# Reading the interface between a minibinder and MgrA

The starting design is a 90-residue minibinder with four helices, set against MgrA, a helix-turn-helix transcriptional regulator from Mammaliicoccus. Its effects on the target come from computation: structures are modelled, binding is estimated, and nothing has been tested experimentally.

Target sequence: MKSFLFTYTNLYRPYIHHINAILEPYGLYAAQYKVLHDIANNEPTTLVQVSKRSFIEKPTARKIIKKLIDFELVQAVNSKEDKREKFLTLTEKGKNQFNEIHEKIVEFQNNCLQAVGADDEELEQAQQLLEKIREHLIEEVTE

Starting binder sequence: SSFRILKYALAPLQNQFAMLRAIKELGGSSPDARSLVAMYDAYNSGDDDGDDDDGEAAVDALGSPAVLDLAFDVHDELMAEELERERRRQ

Co-folded model of the target and the binder:
Amino acid sequence: MKSFLFTYTNLYRPYIHHINAILEPYGLYAAQYKVLHDIANNEPTTLVQVSKRSFIEKPTARKIIKKLIDFELVQAVNSKEDKREKFLTLTEKGKNQFNEIHEKIVEFQNNCLQAVGADDEELEQAQQLLEKIREHLIEEVTE
Amino acid sequence: SSFRILKYALAPLQNQFAMLRAIKELGGSSPDARSLVAMYDAYNSGDDDGDDDDGEAAVDALGSPAVLDLAFDVHDELMAEELERERRRQ
């Protein structure tokens, strides 16, 4: 008998394969795009902040960010207030590539939801249930 | 416990590295599990001058559909074993 968690985890597997197929022409993998997306929405930001928001350990996040810099999608600039700290922003190439990929991912998501007949109310209820589960788990750890 | 089961079951949804960490923490000993744990350890090398060649290859390898599917298969197997183990404790 399948549990809720098993059903939910099984959804992610085919989803991430579709995301990687969208990313393939750009030479990116889902983990790299996750970091690019995080920087796009939070720039200027830092390695530590990216690591915390993405739940990717700091050494791993550093390696991903280095790759994104090597691809010329991300740049590091010195903080005016603390020259030891570097801020991460997207380059012009990075902004263009992020926007193009983002549009394709949103189109994929919308087409998927249309094909299964999901409406906004169903989606909102599912999101609220998952957030309630998340909050409960945080409370158990904090005690 | 139920929290431990939930934590590991949800790890893939965070990111692929969280899934590899869960595989390591669940204690998988199969050849496939050991290979995946080696990838995780390479990602989390704390020294910039350390095992960077292995770390970069491991990051690129997770883009491979075959490696990603292997990680999901190993995680599913370990979760089933952990759920059975937890059921016997109760």

In the binder's first helix, L6 and L10 lie against target L5, and L13 against target Y8 and Y12. Just beyond, binder N15 hydrogen-bonds to the backbone of target S54 and F55, and binder F17 nestles among target A31, I56, T60 and I64. The second and third helices make polar contacts with target E57. A long acidic loop passes target R62 and K66, and the fourth helix runs along target Y12, R13, I16 and H17.

Each trial alters the working design, meaning the best one so far. Substitutions always refer to the binder.

## D69W

With D69W, is predicted binding tightened or loosened? Loosened, and greatly. Binder D69, in the fourth helix, forms a salt bridge with target R13 and hydrogen-bonds to target H17. Tryptophan is bulky and uncharged, so it probably cannot take over that role. The variant has no reliable placement on the target, and D69 stays.

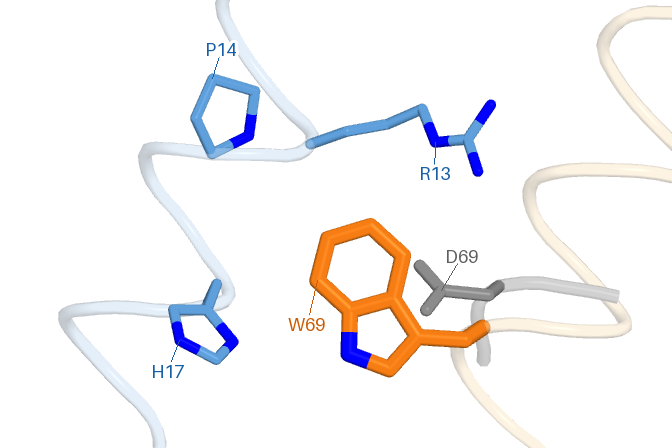
D69W beside target R13, P14 and H17, with the old side chain gray, the new one orange and target residues blue. Here and below, any dashes link polar atoms that lie close in one sampled model; some don't hold up in repeat predictions, and the text doesn't count them.

## P65I+F72Y+D73S

Is modelled binding up, down or flat after P65I+F72Y+D73S? Far down. In the fourth helix, P65 grazes target H17, F72 rests against target Y12, R13 and I16, and D73 pairs with R13. The substitutions free the backbone, add a hydroxyl to the ring and remove a charge. Any of these could explain why the complex becomes uncertain, and none is kept.

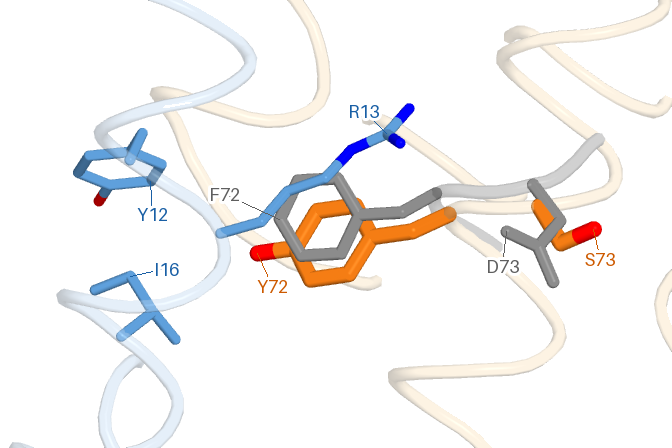
F72Y and D73S with target Y12, R13 and I16.

## F72Q

Does F72Q make the binder stickier in the prediction? No, much less sticky. Here position 72 changes alone, and no dependable binding arrangement emerges. Target Y12, I16 and the hydrocarbon stem of R13 offer a largely nonpolar surface, which glutamine's amide probably covers poorly. F72 remains.

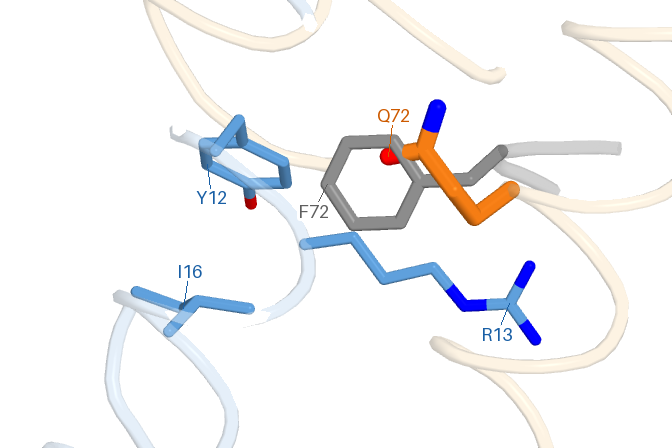
F72Q with target Y12, R13 and I16.

## D53F

With D53F, does the expected grip tighten or loosen? It tightens, by the look of it. D53, in the long loop, has no lasting contact with the target, whereas F53 settles among target R62, I65, I69, A76 and L88. The ring likely anchors the loop by covering this mostly hydrophobic patch.

Nearby, binder D48 gains a salt bridge with target K58, and binder A57 meets target K66 and K67, although binder E56 loses its bridge to K66. D53F joins the working design.

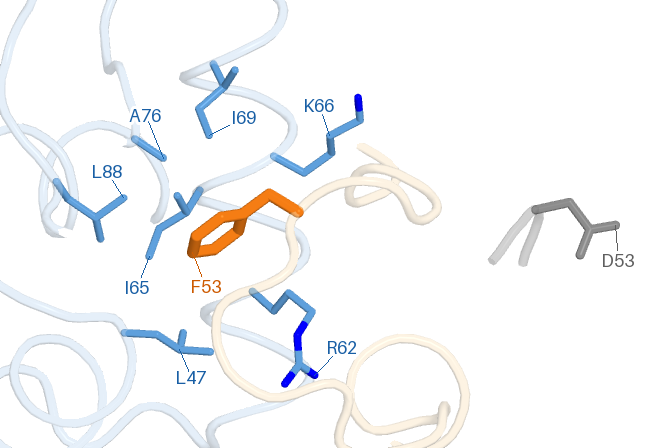
D53F among target L47, R62, I65, K66, I69, A76 and L88, with the old binder overlaid on the new pose.

## L13F

Up, down or flat: predicted binding after L13F? Down, by a lot. L13, in the first helix, fits against target Y8, T9 and Y12. An aromatic ring might seem a natural partner for tyrosines, yet the model cannot place this variant convincingly. The contacts offer no clear reason, and the working design keeps leucine.

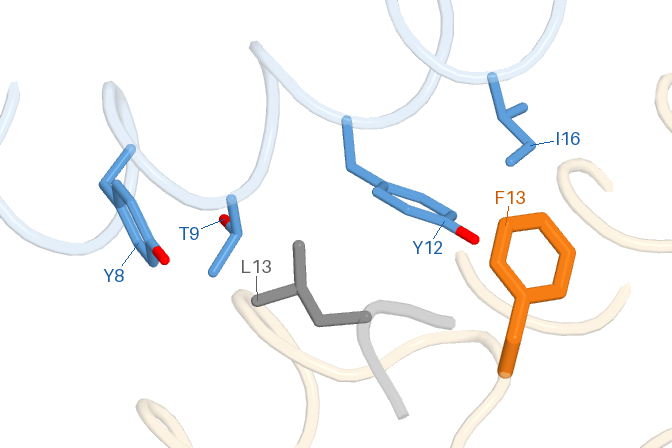
L13F by target Y8, T9, Y12 and I16, overlaid on the earlier pose.

## L6R

Is the binder expected to be stickier with L6R? No, far less so. L6, in the first helix, touches target L137 in the working design. Arginine brings a charge to this leucine-to-leucine contact, which is plausibly costly to shield from water. The complex becomes doubtful, and L6R is dropped.

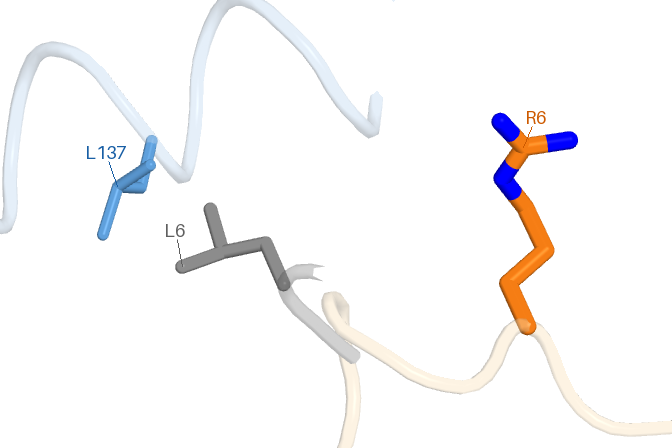
L6R near target L137, overlaid on the earlier pose.

## Q14L+N15S+L62F

With Q14L+N15S+L62F, is modelled binding tightened or loosened? Sharply loosened. At the end of the first helix, Q14 contacts target K34 and F55, while N15 hydrogen-bonds to the backbone of target S54 and F55. L62, in the long loop, only brushes target N20 and Y29. The shorter serine may miss asparagine's bonds, but the variant has no trustworthy placement and the effects cannot be separated. All three are discarded.

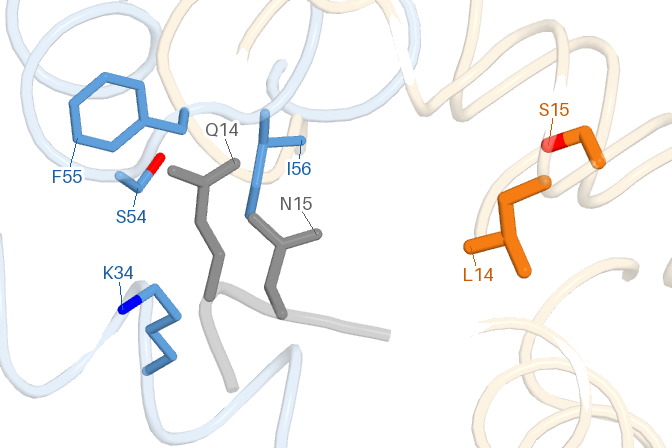
Q14L and N15S by target K34, S54, F55 and I56, overlaid on the earlier pose.

## F72T

Where does predicted binding go after F72T? Steeply down, with no settled fit to the target. Threonine is small, polar and poorly suited to a helix. Together with F72Q, this suggests that target Y12, R13 and I16 favor a broad nonpolar partner, so F72 stays.

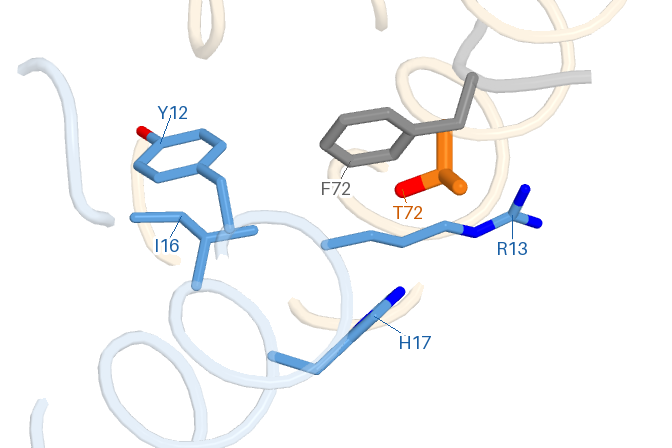
F72T by target Y12, R13, I16 and H17, overlaid on the earlier pose.

## F3L+N44F+F72L

Does F3L+N44F+F72L give a stickier binder in the model? No, a much less sticky one. F3, near the binder's start, has no persistent target contact in the working design. N44, in the third helix, hydrogen-bonds to target E57, which phenylalanine's side chain cannot do. Leucine at 72 stays hydrophobic but gives up the ring that covers target Y12, R13 and I16. The complex is unresolved, the cause cannot be assigned, and the set is rejected.

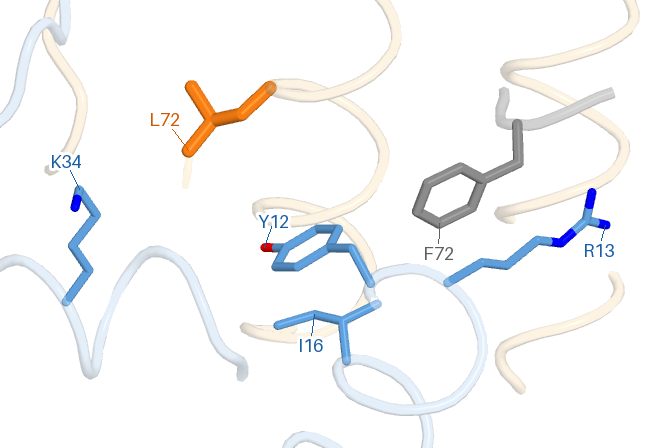
F72L with target Y12, R13, I16 and K34, overlaid on the earlier pose.

## L68R

With L68R, is the computed hold tighter or looser? Much looser, it seems. L68, in the fourth helix, leans on target H17. Arginine replaces a compact hydrophobe with a long cation, perhaps unwelcome on a helix that also faces target R13. No credible arrangement results, and L68 is retained.

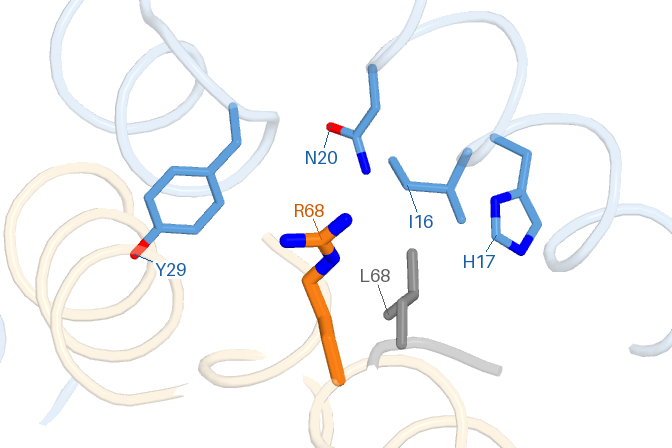
L68R by target I16, H17, N20 and Y29, overlaid on the earlier pose.

## D60S

Is expected binding up, down or flat after D60S? Well down. In the working design, loop residue D60 lies against target Y29 and hydrogen-bonds to target Q32. Serine can also hydrogen-bond, but it may lack the reach or charge needed here. The binder's position becomes uncertain, so D60 stays.

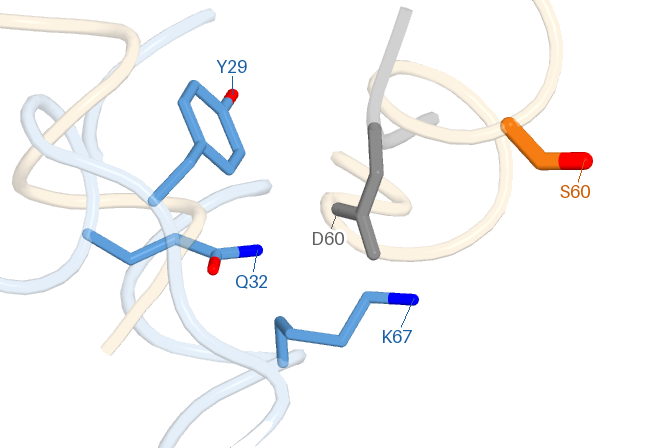
D60S by target Y29, Q32 and K67, overlaid on the earlier pose.

## D54A

Does D54A raise the predicted stickiness? No, it lowers it. Neither aspartate nor alanine at this loop position touches the target consistently. Elsewhere, binder A57 loses target K66 and K67, and binder Y43 loses a backbone hydrogen bond to target T60. New contacts from Y43 to target K63 and from binder N44 to T60 apparently do not compensate. D54 may help shape the loop, and it is kept.

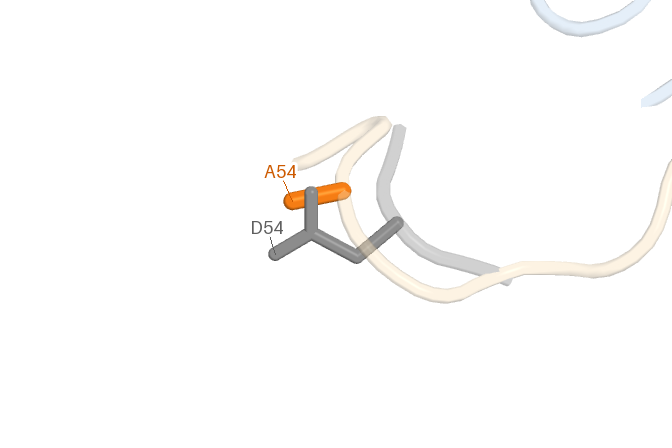
D54A, with no target residue close enough to be drawn.

## F17L+D48A+F53L

With F17L+D48A+F53L, is predicted binding tightened or loosened? Loosened severely, with no firm placement. F17, in the second helix, sits among target A31, I56, T60 and I64, and loop residue F53 covers the patch around target I65 and L88. Leucines may underfill both sites, while alanine cannot make D48's salt bridges to target K58 and R62. The individual costs are unknown, and none of the three is adopted.

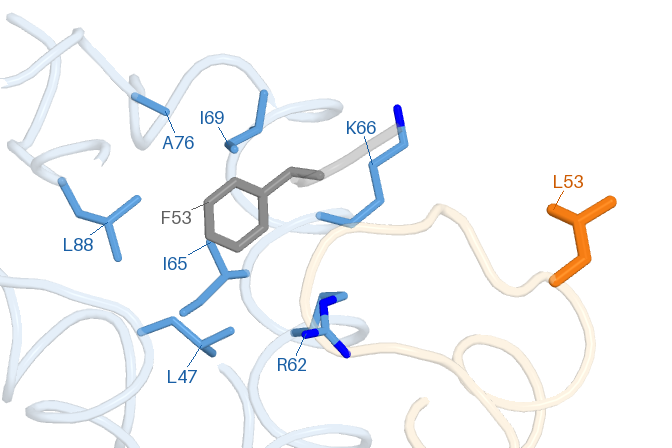
F53L among target L47, R62, I65, K66, I69, A76 and L88, overlaid on the earlier pose.

## R21Y

Up, down or flat: modelled binding after R21Y? Far down. R21, in the second helix, forms a salt bridge with target E57, whereas tyrosine merely rests against it. Binder N15 also loses its contact with target K34 and its hydrogen bond to F55, and binder F17 loses target I56. This wider disturbance may matter as much as the missing charge. R21 stays.

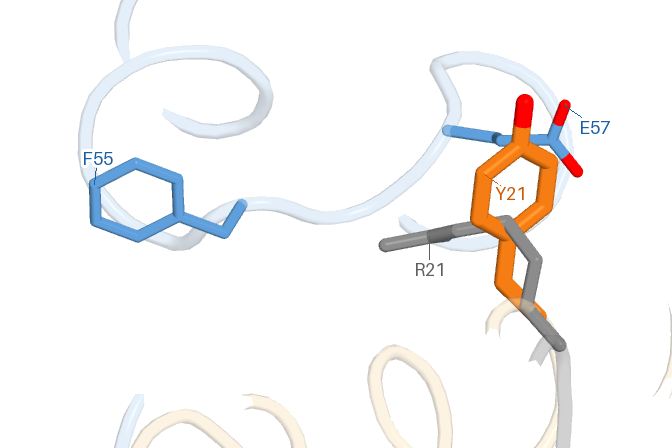
R21Y with target F55 and E57.

## P65S

Is the binder predicted to be stickier with P65S? No, far less sticky. P65 only skims target H17, yet with serine the model finds no convincing complex. So faint a contact does not explain the loss. Proline may instead set the backbone where the fourth helix begins, and it is retained.

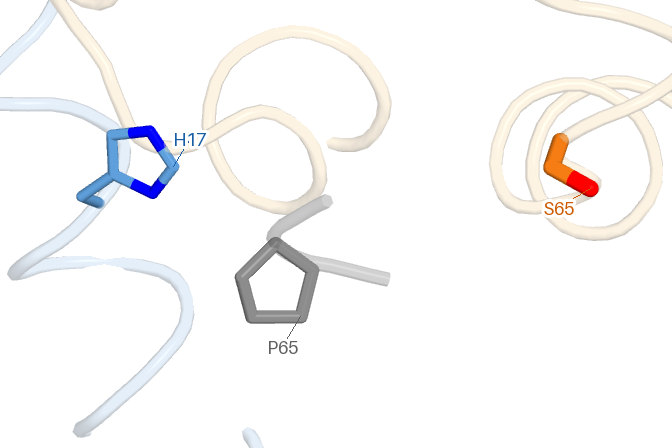
P65S near target H17, overlaid on the earlier pose.

## E56P+L62Q+F72V

With E56P+L62Q+F72V, does expected binding tighten or loosen? It loosens greatly. In the loop, E56 is only marginally in touch with target K63 and K66, as is L62 with target N20 and Y29. Proline restricts the backbone, glutamine adds polarity, and valine offers target Y12, R13 and I16 much less surface than F72 does. The unreliable complex fits the other results at 72, though the loop substitutions could contribute. The working design is unchanged.

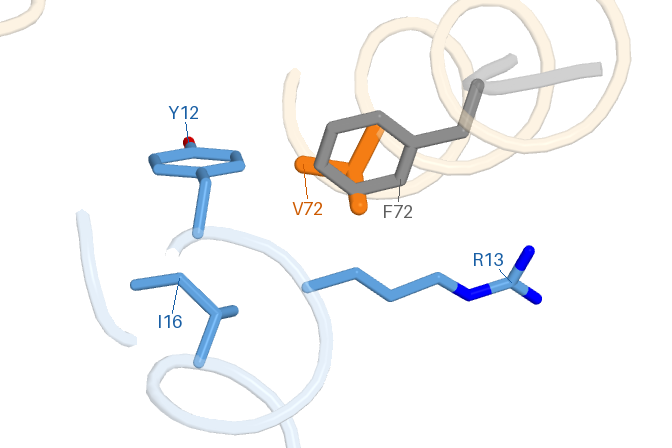
F72V with target Y12, R13 and I16.

## G63L

Is predicted binding up, down or flat after G63L? Up. G63, late in the long loop, hardly reaches target Y29. Leucine supplies a side chain that lies against both Y29 and Q32, probably covering surface that glycine leaves bare.

Binder Y43 gains contact with target K63, and binder N44 gains hydrogen bonds to target T60. Meanwhile, Y43's backbone bond to T60, binder A57's contact with target K66 and binder R21's salt bridge to target E57 disappear, so that bridge seems dispensable here. G63L joins D53F in the working design.

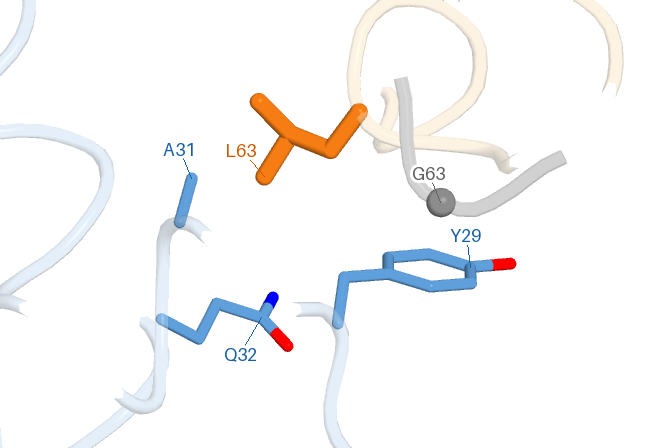
G63L with target Y29, A31 and Q32, with the old binder overlaid on the new pose.

## L13F+D52N+V59D

Does L13F+D52N+V59D make the binder stickier in the model? Yes, stickier. F13 lies against target Y8 and Y12, without leucine's contact to T9. In the loop, D52's backbone hydrogen bond to target R62 fades to a light touch with N52, and neither V59 nor D59 holds a steady target contact. Binder D51 newly engages target E85 and the backbone of K86, and binder A57 meets target K67, while binder N44 loses its bond to the backbone of target T60.

L13F alone fares badly in an earlier design without G63L, so its effect appears to depend on context. No single substitution can take the credit, and all three are kept.

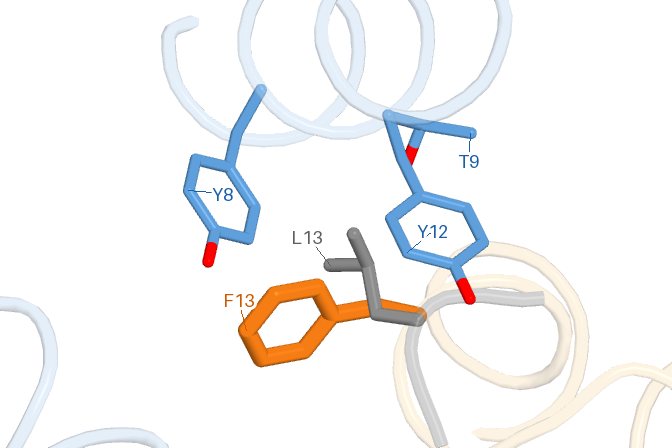
L13F with target Y8, T9 and Y12.

## The resulting design

The best design overall carries L13F+D52N+D53F+V59D+G63L. It is predicted to bind far better than the start, with a confidently modelled interface.

Final binder sequence: SSFRILKYALAPFQNQFAMLRAIKELGGSSPDARSLVAMYDAYNSGDDDGDNFDGEAADDALLSPAVLDLAFDVHDELMAEELERERRRQ

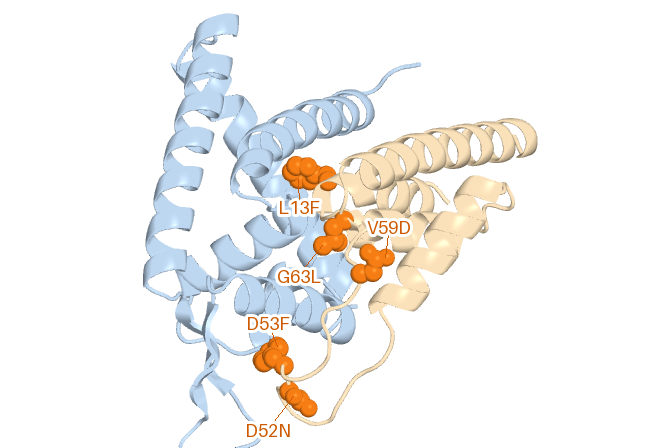
The whole final complex, with the target pale blue, the binder pale orange and side chains that differ from the start as orange spheres.

## What MgrA wants from a binder

The predictions favor hydrophobic side chains at several separate sites. The clearest are binder F53 on the patch around target I65, I69, A76 and L88, L63 against target Y29 and Q32, and F72 across target Y12, R13 and I16. Leucines at binder positions 6 and 68 are preferred to arginine. Binder F17 fills the site around target I56 and I64, though it is never varied alone, and phenylalanine at 13 suits target Y8 and Y12 only in the later context.

Among polar contacts, the models favor acidic partners for target R13, supplied by binder D69 and D73, and for target Q32 and K67, supplied by binder D60. Binder N15 and N44 provide hydrogen bonds around target F55 and E57, although neither is tested separately.

The predictions argue against a small or polar residue at binder position 72, tryptophan at 69, tyrosine at 21 and serine at 60. They also discourage treating lightly engaged positions as free to change, since both P65S and D54A weaken modelled binding.